The target is a YlbF family regulator from Anaerostipes sp. 992a, possibly a single domain of it.

Target sequence: MTHRLIDSIKQSDYYRDYQECLKALKKKKDVYERFNQFRRQYYALTKDGQENFSEIEKLQQEYHALLVDTDVVEFMDAEDKVCAVMKDMYDTIAEGLEFDMDFMEG

Starting minibinder sequence: MSEREEALRDIQESLDEYAAQQEGDPRALVHLLAMELRRLLAKHRDVYDEAAAAALRREVRGKLQEYRGDPEAYVAFIKRKVRELLASS

The predicted pose of the binder on its target:
Amino acid sequence: MTHRLIDSIKQSDYYRDYQECLKALKKKKDVYERFNQFRRQYYALTKDGQENFSEIEKLQQEYHALLVDTDVVEFMDAEDKVCAVMKDMYDTIAEGLEFDMDFMEG
Amino acid sequence: MSEREEALRDIQESLDEYAAQQEGDPRALVHLLAMELRRLLAKHRDVYDEAAAAALRREVRGKLQEYRGDPEAYVAFIKRKVRELLASS
Repeated sequence: MTHRLIDSIKQSDYYRDYQECLKALKKKKDVYERFNQFRRQYYALTKDGQENFSEIEKLQQEYHALLVDTDVVEFMDAEDKVCAVMKDMYDTIAEGLEFDMDFMEG
Repeated sequence: MSEREEALRDIQESLDEYAAQQEGDPRALVHLLAMELRRLLAKHRDVYDEAAAAALRREVRGKLQEYRGDPEAYVAFIKRKVRELLASS
């Protein structure tokens, strides 16, 4: 069951586009490395809810030229599309499952 | 003016200024605006419920595809959602 869903996603236009955008980004090795540096730093600043707005501002300013690079924008856009579809599928599955809650009603 | 009203004004004005200062690909600006909102919410963390702000951030990020390439409409959407966040009791 799960493998068939994964195969279906891998055959989709949005996943193919994501992979093509990733490949294009990787051809620009310096851009790809800087983008990964940005993502690691941004994640570290934001993961625990303890973000300092001044540090976020500095990071955004430092990486601004990168974040407007066409290949980076195309990749972020394509990645967001995959994430949006995955979120929608997760929500649909969660809504469709009926859990036995009889122990809660007792 | 209350702390919430001051925060609302600061966030909305800052988003307008941020958008006005950016040039180039409107798709880039949409992504940058989502990141800028996170910074501005961190600046004003004392005036709202953190769970509500997290829900707002998720909603704003979840609409990136809907507003793809349309930063003006995205700013208007974000400003409306922030007003709703800061108006709730």

Nothing here is measured experimentally: all structures and binding effects are computational predictions.

In trial 1, the predicted binding call for Q22R+E36P+R39L is a large loss against the starting design. At the start, binder Q22 hydrogen-bonds to target H64, and binder E36 grazes target Q60. Binder R39 lies against target F53, I56 and E57, forming a salt bridge with E57. The variant cannot be placed reliably on the target. Proline may distort helix 2 and leucine gives up the charge, but the effects cannot be separated.

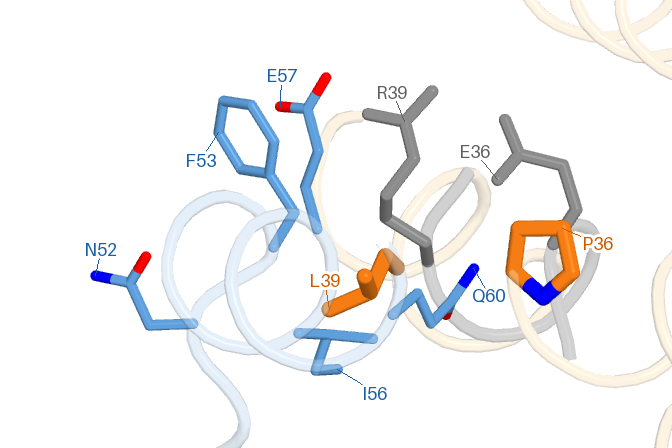
R39L and E36P overlaid on the earlier pose near target F53, I56, E57 and Q60, with old side chains gray, new ones orange and target residues blue. The close-ups each come from a single predicted structure, whose polar contacts are dashed; the text goes by what most predictions agree on, which may be fewer bonds.

Trial 2 makes R39K, and the predicted consequence is greatly strengthened binding. Lysine keeps the packing against target F53, I56 and E57, although the salt bridge is absent from this model. The backbone of binder M35 gains a hydrogen bond to target Q60, and binder A42 meets target E51. A slimmer, still positive side chain may let helix 2 settle more comfortably. This design becomes the incumbent.

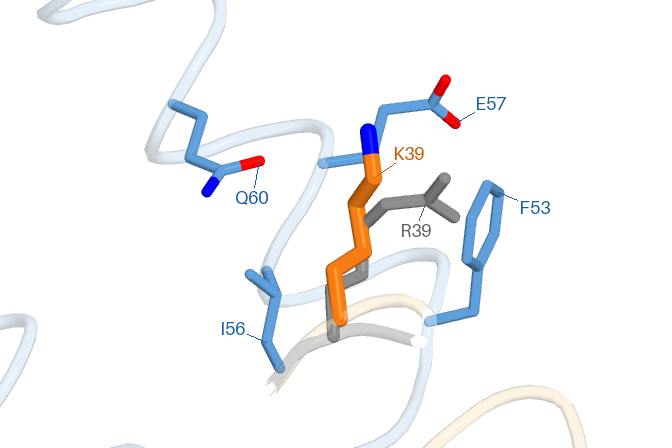
R39K beside target F53, I56, E57 and Q60.

For trial 3, our model suggests that K39V greatly hinders recognition of the target. Valine touches the same three target residues, but binder M35 loses target Q60 and L67, and binder R38 loses its hydrogen bond to the backbone of target T46. Binder E36 also comes close to the like-charged target E57. A short, neutral side chain probably cannot offset those acids as lysine can. K39 stays.

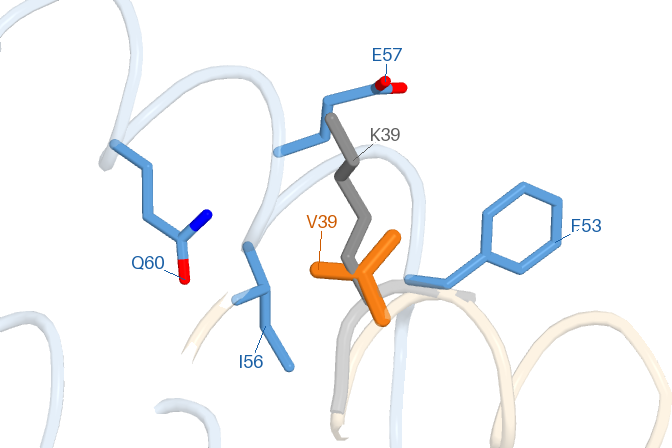
K39V with target F53, I56, E57 and Q60.

In trial 4, the computed call for Q21N+H31R+Q65R is a large loss. Binder position 21 has no stable contact in either form. In helix 2, binder R31 keeps histidine's packing on target M76 and adds a salt bridge to target D80. In helix 3, binder R65 still rests on target D80 and K81 but lacks glutamine's hydrogen bonds to D80 and the D77 backbone. Binder L64 also leaves target D80. The new charge pair may not repay these losses, though no replacement is tested alone. The incumbent stands.

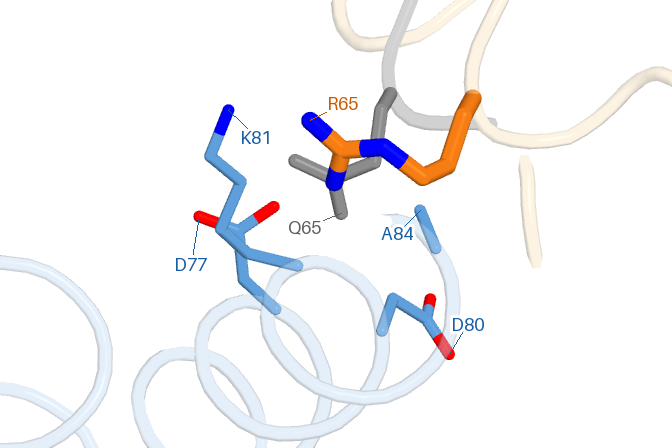
Q65R near target D77, D80, K81 and A84.

Trial 5 introduces R45E, with weakened binding as the expected consequence. From a binder loop, R45 hydrogen-bonds to the backbone of target G49 and E51 and packs against Q50. Glutamate only brushes target E51. It cannot donate those hydrogen bonds and brings a negative charge toward an acidic residue, which likely explains the decline. R45 is kept.

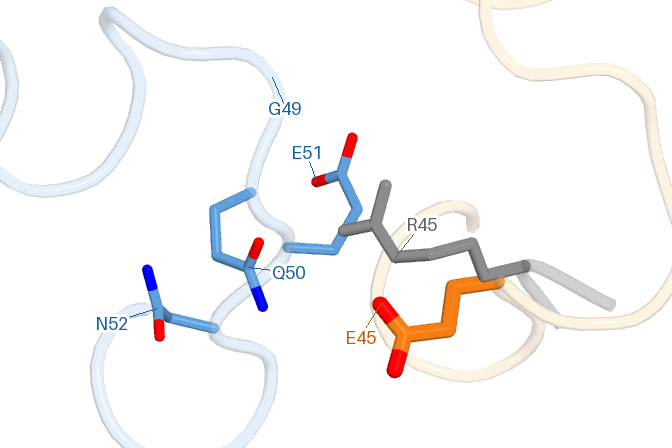
R45E beside target G49, Q50, E51 and N52.

For trial 6, the model suggests that E36T+K39H+Q65W severely hinders recognition. Binder E36 has little contact to lose, but K39 holds the target's F53, I56 and E57 patch, and binder Q65 hydrogen-bonds to target D77 and D80. No dependable binding arrangement emerges. Rigid rings may suit neither site, but the cause is unresolved, and all three replacements are dropped.

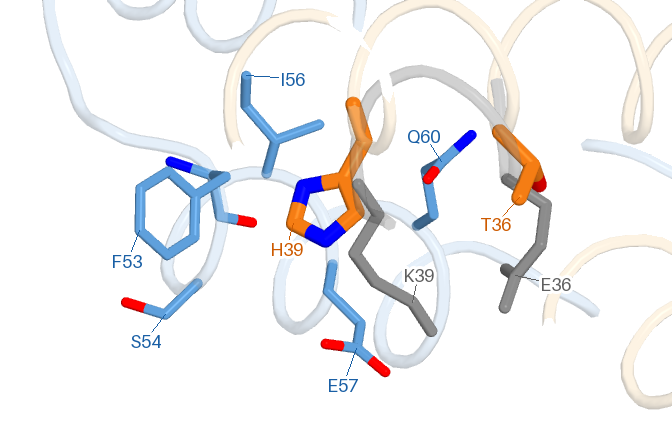
K39H and E36T near target F53, I56, E57 and Q60.

In trial 7, the predicted call for R27G+K39E+L64M is a large loss. The replacements remove binder R27's salt bridge to target E74, reverse the charge facing target E57, and alter the binder leucine resting on target D80. The variant's position on the target is uncertain. Losing two positive charges opposite acids is a plausible cause, though neither loss is isolated. The incumbent is unchanged.

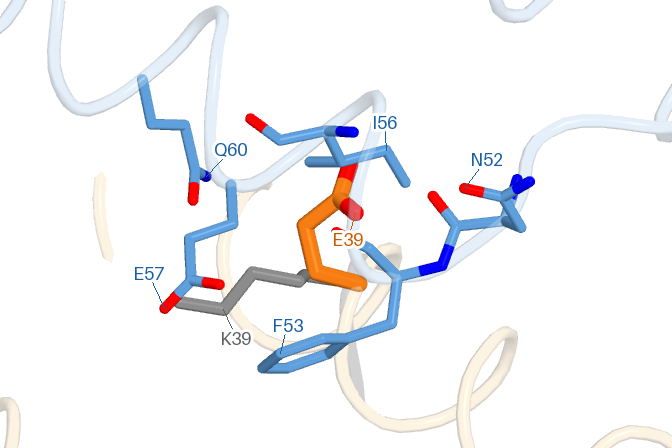
K39E overlaid on the earlier pose near target F53, I56, E57 and Q60.

Trial 8 makes K43R, and the modelled consequence is weakened binding. Both side chains pack against target F53 from helix 2. Binder A42 gains contact with that ring, while binder R45 loses its hydrogen bond to the backbone of target G49. The broader arginine tip may nudge the neighboring loop, although the contacts explain little. K43 stays.

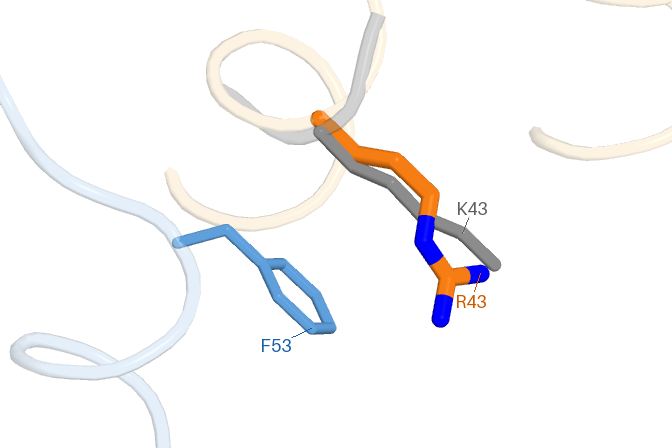
K43R beside target F53.

For trial 9, our model suggests that L64V+Q65R+R68F strongly hinders recognition. In the incumbent, binder L64 packs on target D80, binder Q65 hydrogen-bonds to target D77 and D80, and binder R68, in the following loop, forms a salt bridge with D77. The variant yields no trustworthy complex. This acidic patch probably needs its polar partners, but blame cannot be assigned to one replacement. None is retained.

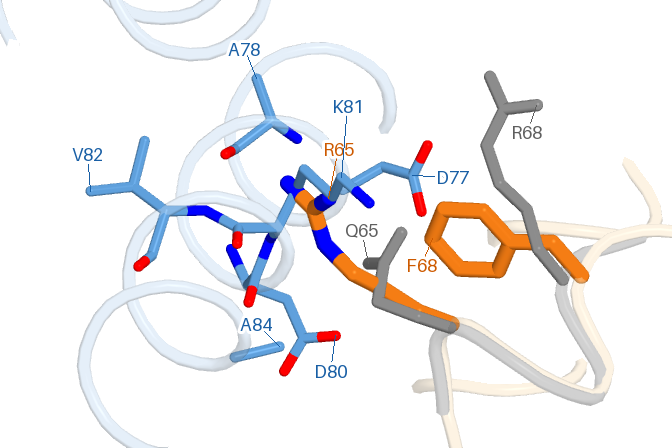
Q65R and R68F overlaid on the earlier pose near target D77, D80, K81 and A84.

In trial 10, the computed call for A28V is a large loss. Binder A28, early in helix 2, nestles against target V68 and V73. With valine, the binder no longer has a reliable placement. The site is hydrophobic but apparently tight, so two extra methyl groups may hold the helix away from the target. Alanine remains.

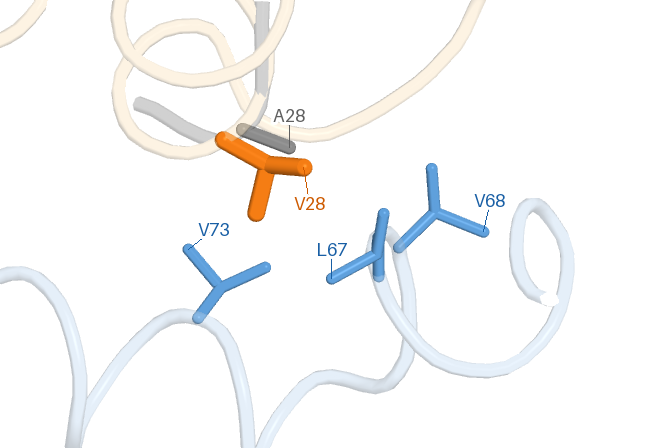
A28V overlaid on the earlier pose beside target L67, V68 and V73.

Trial 11 introduces Q22N, with strengthened binding as the predicted consequence. Binder Q22, in helix 1, reaches target H64 in the starting design but has no stable contact in the incumbent. Asparagine restores the hydrogen bond, perhaps because a shorter, less mobile chain holds the amide in place more easily. The design carrying R39K+Q22N is the new incumbent.

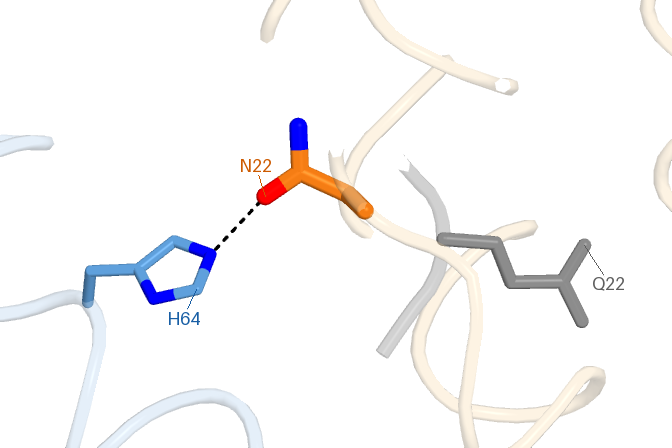
Q22N beside target H64.

For trial 12, the model suggests that K39Y greatly hinders recognition. Tyrosine keeps target F53 and E57 but misses I56. Binder M35 loses its backbone hydrogen bond to target Q60, and binder R38 and A42 lose packing on target E51 and N52, respectively. A new salt bridge between binder R61 and target D80 does not compensate. The bulky, neutral ring likely disturbs the seating of helix 2, and K39 stays.

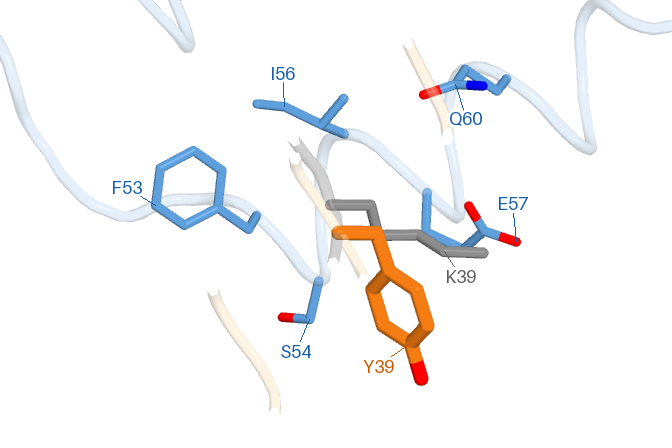
K39Y with target F53, I56, E57 and Q60.

In trial 13, the predicted call for A42S is essentially no change. Binder A42 packs against target E51 and N52. Serine keeps E51 and trades N52 for a hydrogen bond to the backbone of target F53. The exchange appears even, and the incumbent keeps alanine.

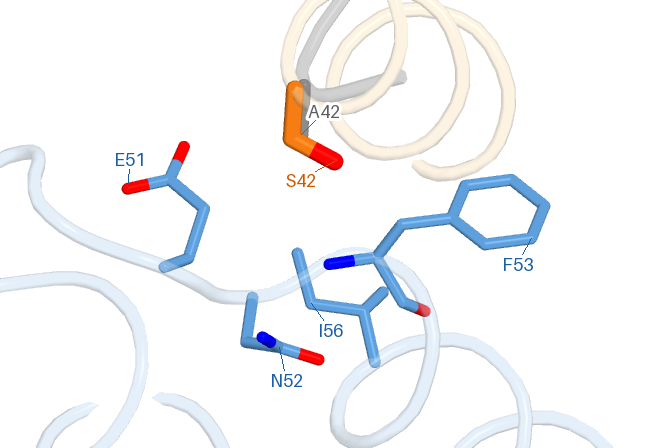
A42S beside target E51, N52 and F53.

Trial 14 makes N22A+L32F+E36I, and the expected consequence is greatly weakened binding. The replacements remove binder N22's hydrogen bond to target H64, enlarge the binder leucine touching target L67, and put a hydrophobic side chain near target Q60. The model finds no convincing fit. Crowding at binder position 32 and the lost bond are both possible causes. The incumbent stands.

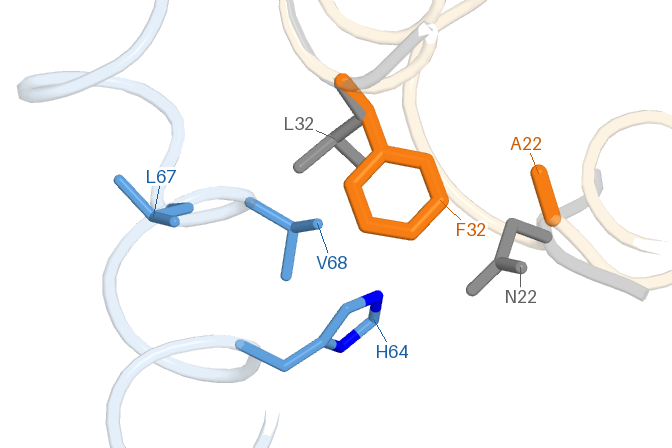
L32F and N22A overlaid on the earlier pose near target H64, L67 and V68.

For trial 15, our model suggests that D25H+A34P+A73G enhances recognition. In a binder loop, D25 only skims target V73, whereas H25 packs against target V68. Binder positions 34, in helix 2, and 73, in helix 4, have no stable target contact before or after. Binder H31 gains target D77, and binder A28 loses target V73. Binder M35 trades target L67 and its backbone hydrogen bond for packing on target I56 and Q60. Histidine may suit the hydrophobic valine better than aspartate does, but the proline or glycine could also be reshaping the binder. All three enter the incumbent without individual credit.

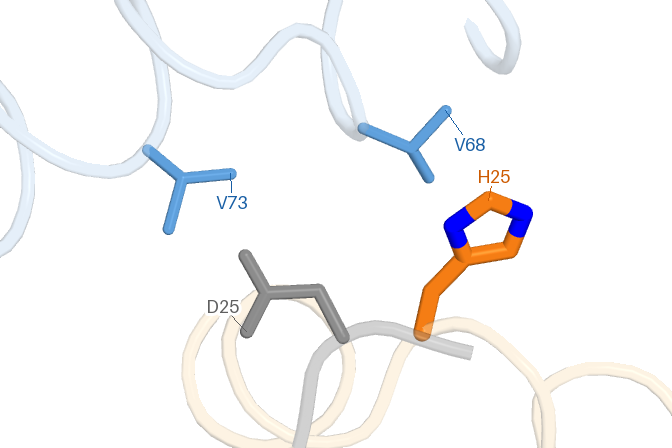
D25H near target V68 and V73.

In trial 16, the computed call for R61N is about no change. Binder R61, in helix 3, forms a salt bridge with target D80, while asparagine makes no lasting contact. Binder M35 also loses target I56, and binder R45 loses a salt bridge to target E51. The contacts do not explain why these losses cost so little, but the bridge to D80 appears dispensable. The incumbent keeps R61.

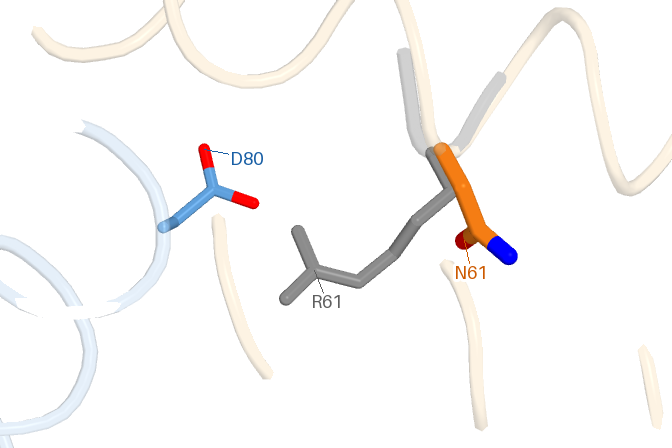
R61N near target D80.

The best design overall is that of trial 15, carrying Q22N+D25H+A34P+R39K+A73G. It is predicted to bind far better than the start, with a confidently modelled interface in which binder K39 forms a salt bridge with target E57 and a hydrogen bond to target Q60.

Final sequence: MSEREEALRDIQESLDEYAAQNEGHPRALVHLLPMELRKLLAKHRDVYDEAAAAALRREVRGKLQEYRGDPEGYVAFIKRKVRELLASS

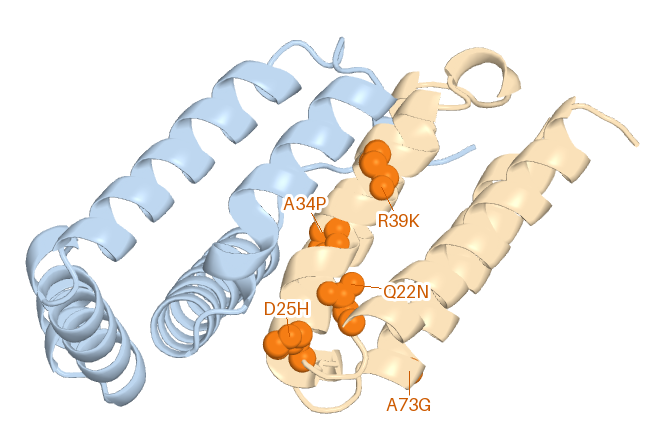
The final complex, with the target pale blue, the binder pale orange and side chains that differ from the start as orange spheres.

The predictions favor a binder whose helix 2 lies closely along the target, with small or flexible side chains at the tight spots. Binder position 39, facing target F53, I56 and E57, does best with lysine; arginine, valine and tyrosine all fare far worse. Binder position 28 prefers alanine to valine beside target V68, and position 43 prefers lysine to arginine against target F53. Binder R45 supplies hydrogen bonds to the target's G49 to E51 loop, and N22 supplies one to target H64. Binder position 42 accepts alanine or serine, and position 61 arginine or asparagine.

Other contacts are supported less directly. Binder H25, H31, L32 and M35 provide packing, R27 and R38 pair with target E74 and E51, and L64, Q65 and R68 cover the target's D77 and D80 patch. Of these, the ones that are replaced change only in combinations, so their individual worth is uncertain. The predictions argue against extra bulk at binder position 28, short or aromatic neutral residues at 39, and negative charge at 45.